The target is S-adenosylmethionine decarboxylase from an uncultured Caudovirales phage.

Target sequence: MQPLRTWGKHMILDAAGCSPKMIGSHTVVTSFAKTLVKRIEMVPFGEPQVVMFGSGNKKGYTLVQLIETSNICAHFVEENNSMYLDVFSCKNFDPAVVKETVYEFFDAQKFNIKVLVRQAPVERLC

Starting minibinder: SERNRRIFRRFFRRLLELNPGASEVEERLGMPSPFDYFEALERFEEIYARLVRENGEADEEALEEFLEEVQEEIEEAIEELEREHRRRFGQ

All structures and outcomes here are computed rather than measured, with each mutation's effect inferred from a predicted interface.

## Candidate 1: E45D

Following E45D, the target is predicted to be bound far worse than by the starting design, our first incumbent. Glu45, on binder helix 2, forms a salt bridge with target Arg39. Aspartate keeps the charge but is one carbon shorter, so reach may be the problem, though the variant has no reliable placement on the target to confirm this.

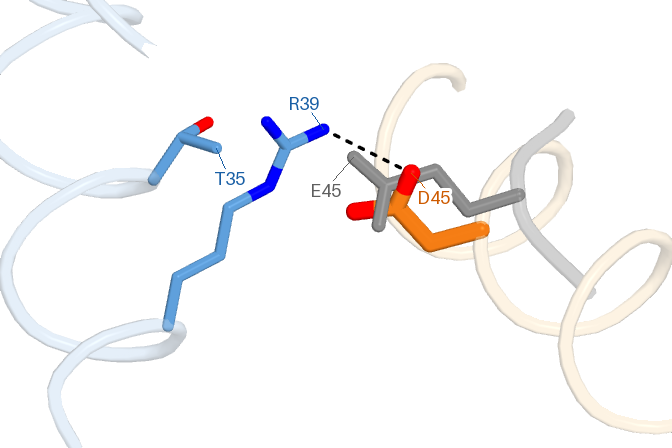
E45D with target Thr35 and Arg39, showing the old side chain in gray, the new one in orange and target residues in blue. In every panel, a dashed line is a polar contact in that particular model; the discussion ignores those that don't recur across predictions.

## Candidate 2: L16F

In terms of predicted binding, L16F is a large step backward. Leu16, on binder helix 1, nestles against the target's hydrophobic Met22 and Phe105. Phenylalanine is also greasy but may be too bulky here; how this variant would sit is uncertain.

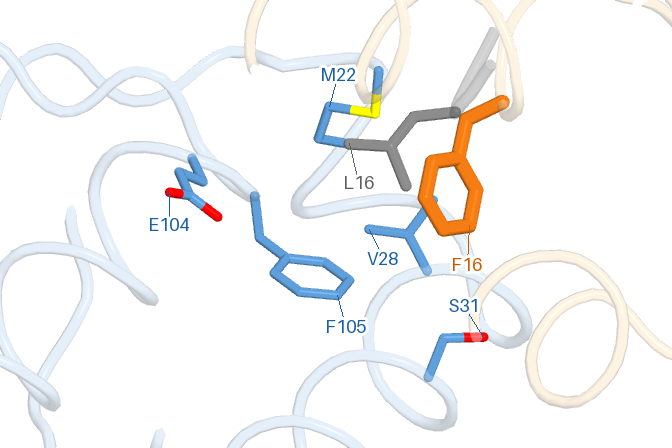
L16F with target Met22, Val28 and Phe105.

## Candidate 3: R13Y

The modelled affinity of R13Y comes out far behind the incumbent's. Arg13, on binder helix 1, lies against target Asp107 and forms a salt bridge with it. No convincing complex emerges with tyrosine, plausibly because a neutral ring cannot replace that charge pairing.

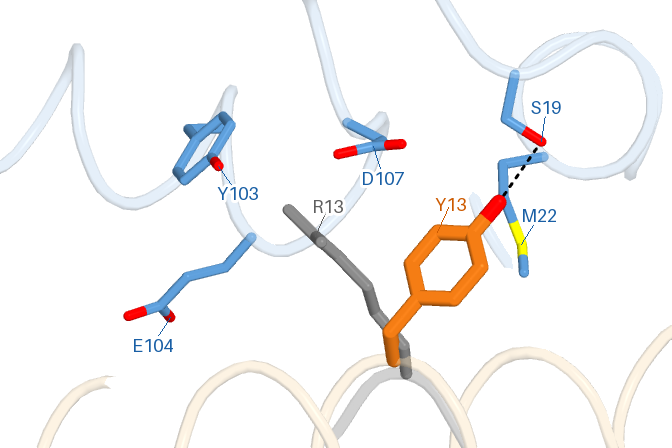
R13Y near target Tyr103, Glu104 and Asp107.

## Candidate 4: F8N

With F8N, the target is expected to be bound less well. On binder helix 1, Phe8 rests against target Glu104, whereas the smaller, polar asparagine makes no lasting contact. New contacts elsewhere, with target Met22 and Ser25, apparently cannot make up for the ring.

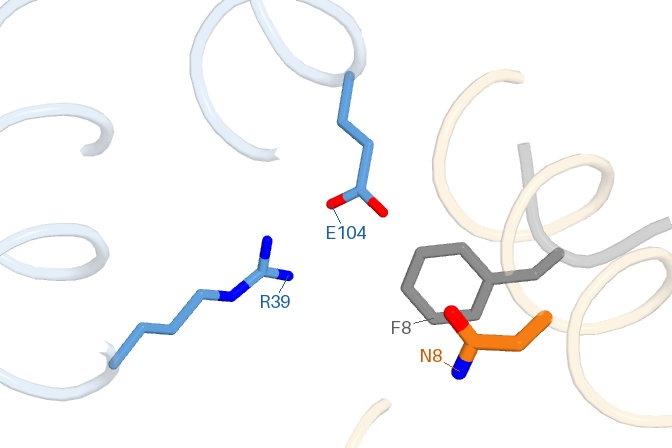
F8N beside target Arg39 and Glu104.

## Candidate 5: N19M

For computed binding, N19M is a large improvement and becomes the incumbent. Asn19, on binder helix 1, contacts only Thr27 of the target; methionine also reaches Val28 and Ser31. Binder Pro20 meanwhile gains contacts with target Met22, Ser25 and Val28. A flexible, nonpolar side chain seems to suit this patch better than a short amide.

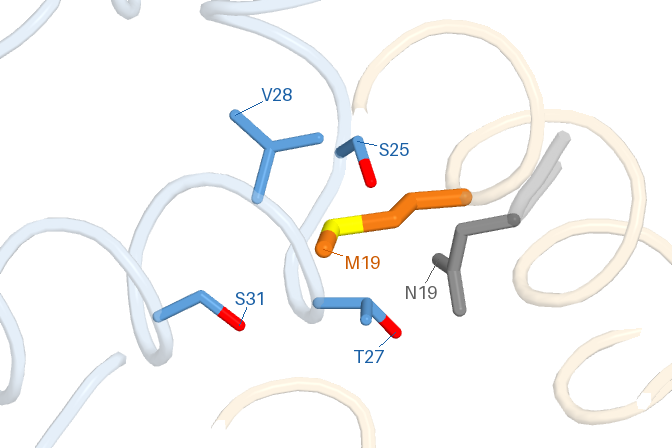
N19M with target Thr27, Val28 and Ser31.

## Candidate 6: Y37S

Set against the new incumbent, Y37S falls far behind in predicted affinity. Tyr37, on binder helix 2, leans on target Thr27, while serine only grazes Thr27 and Ser31. Binder Met19 also loses target Thr27 and Val28, and binder Glu17 trades its salt bridge to target Lys21 for a backbone hydrogen bond. The ring may support packing beyond its own contact.

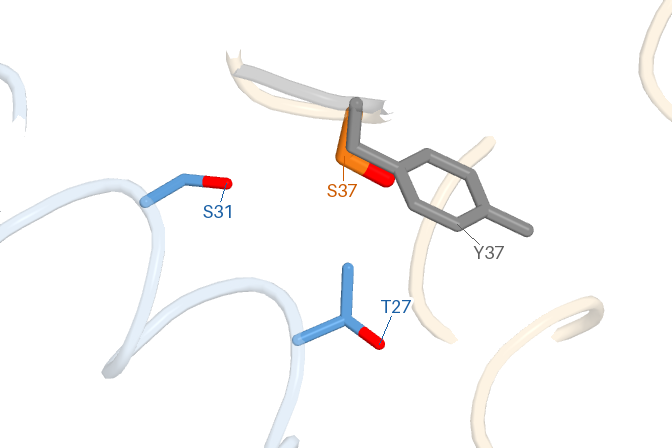
Y37S beside target Thr27 and Ser31.

## Candidate 7: F38E

After F38E, the binder is predicted to hold the target more weakly. Phe38, on binder helix 2, covers target Lys34 and Thr35. Glutamate keeps Lys34 and hydrogen-bonds to target Ser31, but gives up Thr35, while binder Leu41 loses target Phe105. Nonpolar coverage appears worth more here than the new polar link.

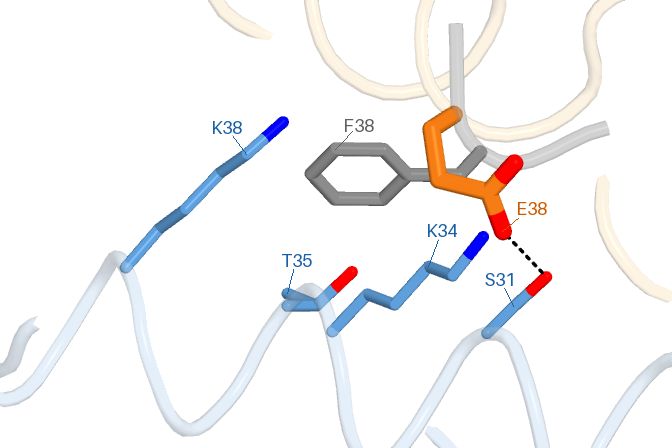
F38E with target Ser31, Lys34 and Thr35.

## Candidate 8: L41F

In modelled binding, L41F is a major setback. Leu41, on binder helix 2, meets target Phe105. Phenylalanine keeps that contact and adds target Ser31, yet binder Pro20 loses target Met22, Ser25 and Val28. The extra bulk may shift how helix 1 sits.

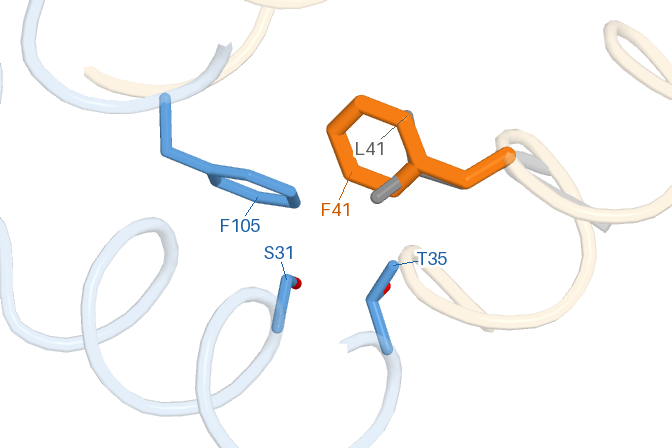
L41F near target Ser31, Thr35 and Phe105.

## Candidate 9: F38W

The expected affinity of F38W trails the incumbent's. Tryptophan retains target Lys34 but, like glutamate, loses Thr35, and binder Leu16 parts from target Met22. Being aromatic seems insufficient at this helix 2 position; phenylalanine's size and shape probably matter too.

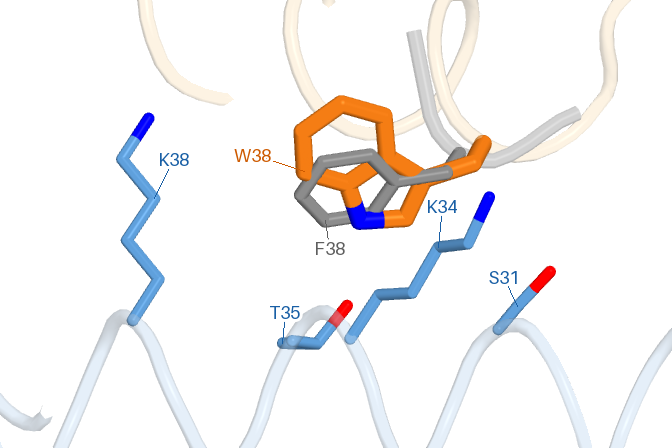
F38W with target Lys34, Thr35 and Lys38.

## Candidate 10: S23G

Following S23G, the target is predicted to be bound better, so the mutation joins N19M in the incumbent. Ser23, on binder helix 1, only brushes target Ser25, His26 and Thr27, and glycine merely skims Thr27. The gains lie elsewhere: binder Arg13 hydrogen-bonds to the backbone of target Tyr103, and binder Phe38 reaches target Lys38. Removing the side chain may let the binder settle differently.

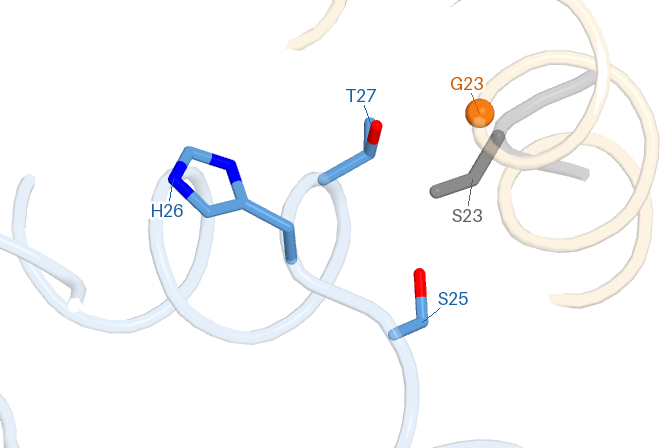
S23G beside target Ser25, His26 and Thr27.

## Candidate 11: P20A

In terms of predicted binding, P20A is an improvement, and it is carried forward too. Pro20, on binder helix 1, touches target Lys21, Met22, Ser25 and Val28; alanine keeps only Lys21. Binder Glu17 gains packing against that lysine, but binder Arg13 and Met19 lose packing against target Tyr103 and Val28, respectively. The contacts do not explain the gain. Perhaps replacing proline, which fits poorly in helices, relaxes the backbone.

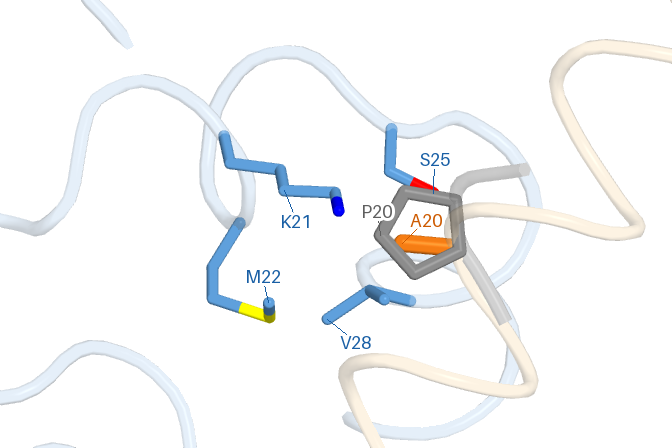
P20A with target Lys21, Met22, Ser25 and Val28.

## Candidate 12: F66Y

The computed affinity of F66Y comes out about even with that of the incumbent, which stays. Position 66, on binder helix 3, has no persistent target contact with either ring, so the added hydroxyl presumably has little to influence.

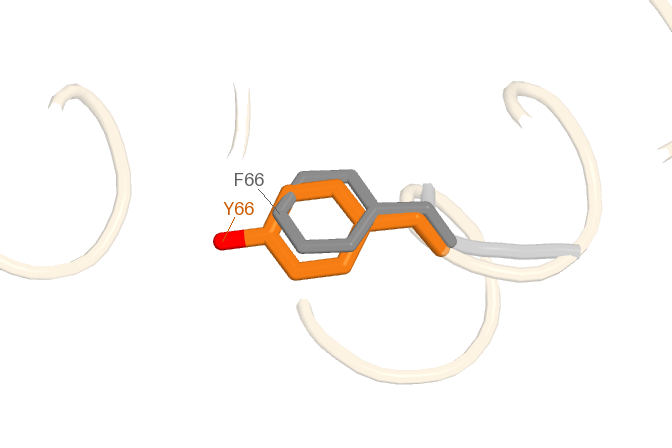
F66Y, with no target residue close enough to draw.

## Candidate 13: A20Y

With A20Y, the target is expected to be bound about as well, and the binder keeps alanine. Tyrosine extends from target Lys21 to Met22 and Ser25, but binder Glu17 loses its packing against the first two, and binder Met19 loses target Thr27. These changes may cancel. The tie also fits the idea that avoiding proline matters more than size here.

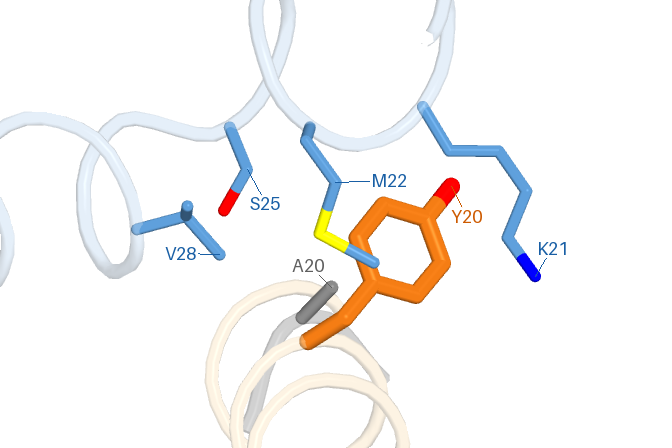
A20Y near target Lys21, Met22 and Ser25.

## Candidate 14: F12I

For modelled binding, F12I is neither a clear gain nor a clear loss, and it is not kept. Phe12, on binder helix 1, presses against target Glu104 and Phe105, while isoleucine only grazes them and Arg39. Binder Arg13 gains a hydrogen bond to the backbone of target Glu104, but packing thins at target Lys21, Met22 and Lys38. The contacts do not readily account for the tie.

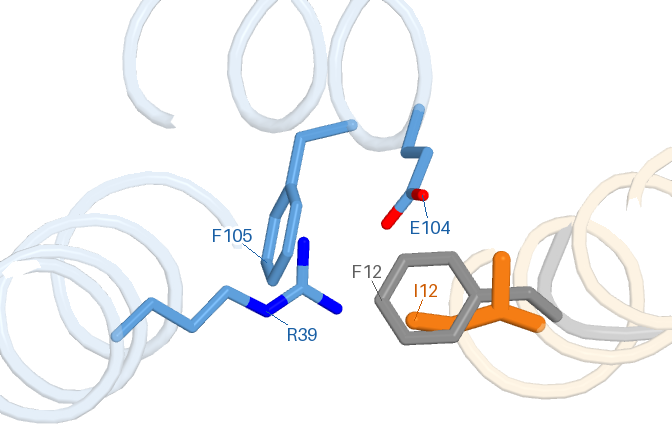
F12I with target Arg39, Glu104 and Phe105.

## Candidate 15: E17Q

The predicted affinity of E17Q is roughly level, leaving the incumbent in place. Glu17, on binder helix 1, lies against target Lys21 and Met22 and forms a salt bridge with the lysine. Glutamine offers just a hydrogen bond to Lys21. Elsewhere, binder Arg13 gains a hydrogen bond to the backbone of target Glu104, while packing against target Lys38 is lost. A neutral polar partner appears sufficient for Lys21.

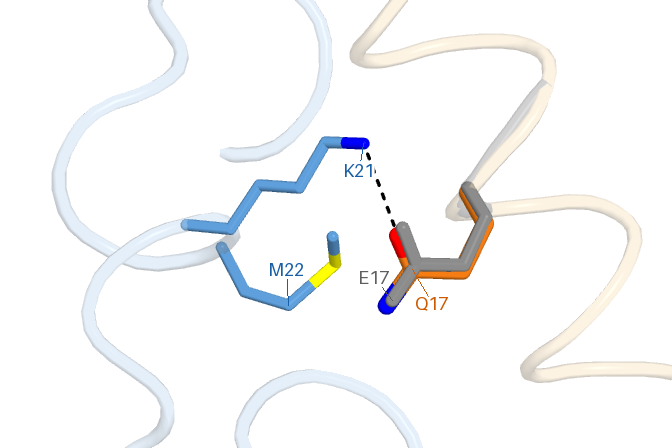
E17Q beside target Lys21 and Met22.

## Candidate 16: L41I

After L41I, the binder is predicted to hold the target about as well, so leucine stays. Isoleucine preserves this helix 2 position's contact with target Phe105, though binder Glu42 loses its packing against target Lys38. Unlike phenylalanine, it matches leucine's size, which may be why it is tolerated.

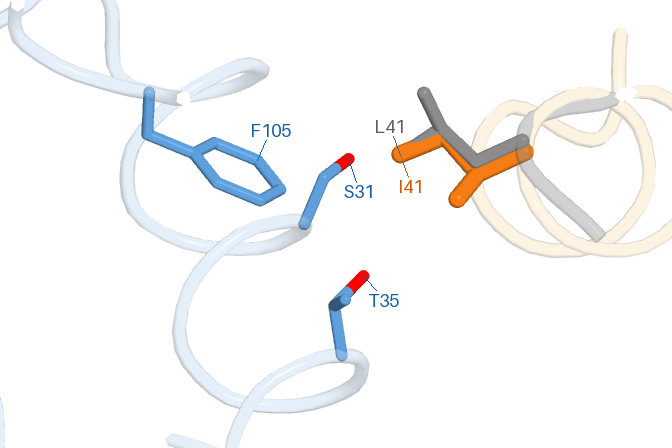
L41I near target Ser31, Thr35 and Phe105.

## What this target wants

The best design overall combines N19M, P20A and S23G. It has a confidently modelled interface and is predicted to bind far better than the starting design.

Final sequence: SERNRRIFRRFFRRLLELMAGAGEVEERLGMPSPFDYFEALERFEEIYARLVRENGEADEEALEEFLEEVQEEIEEAIEELEREHRRRFGQ

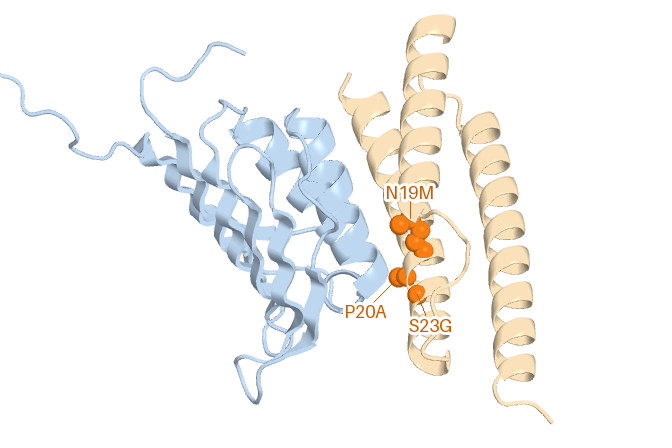
The final complex, with the target pale blue, the binder pale orange and side chains that differ from the start as orange spheres.

The predictions favor an interface carried by binder helices 1 and 2. They prefer medium-sized aliphatic residues against target Phe105: leucine at binder position 16, and leucine or isoleucine at 41. Around target Thr27 they favor binder Met19 and Tyr37. Phenylalanine suits binder position 8, against target Glu104, and position 38, across target Lys34 and Thr35. Long charged side chains are preferred at binder Arg13 and Glu45, which pair with target Asp107 and Arg39.

The predictions also favor glycine over serine at binder position 23 and alanine or tyrosine over proline at 20, while tolerating isoleucine at 12 and glutamine at 17. They argue against larger rings at 16, 38 or 41, small polar residues at 8 or 37, glutamate at 38, and changes that neutralize Arg13 or shorten Glu45.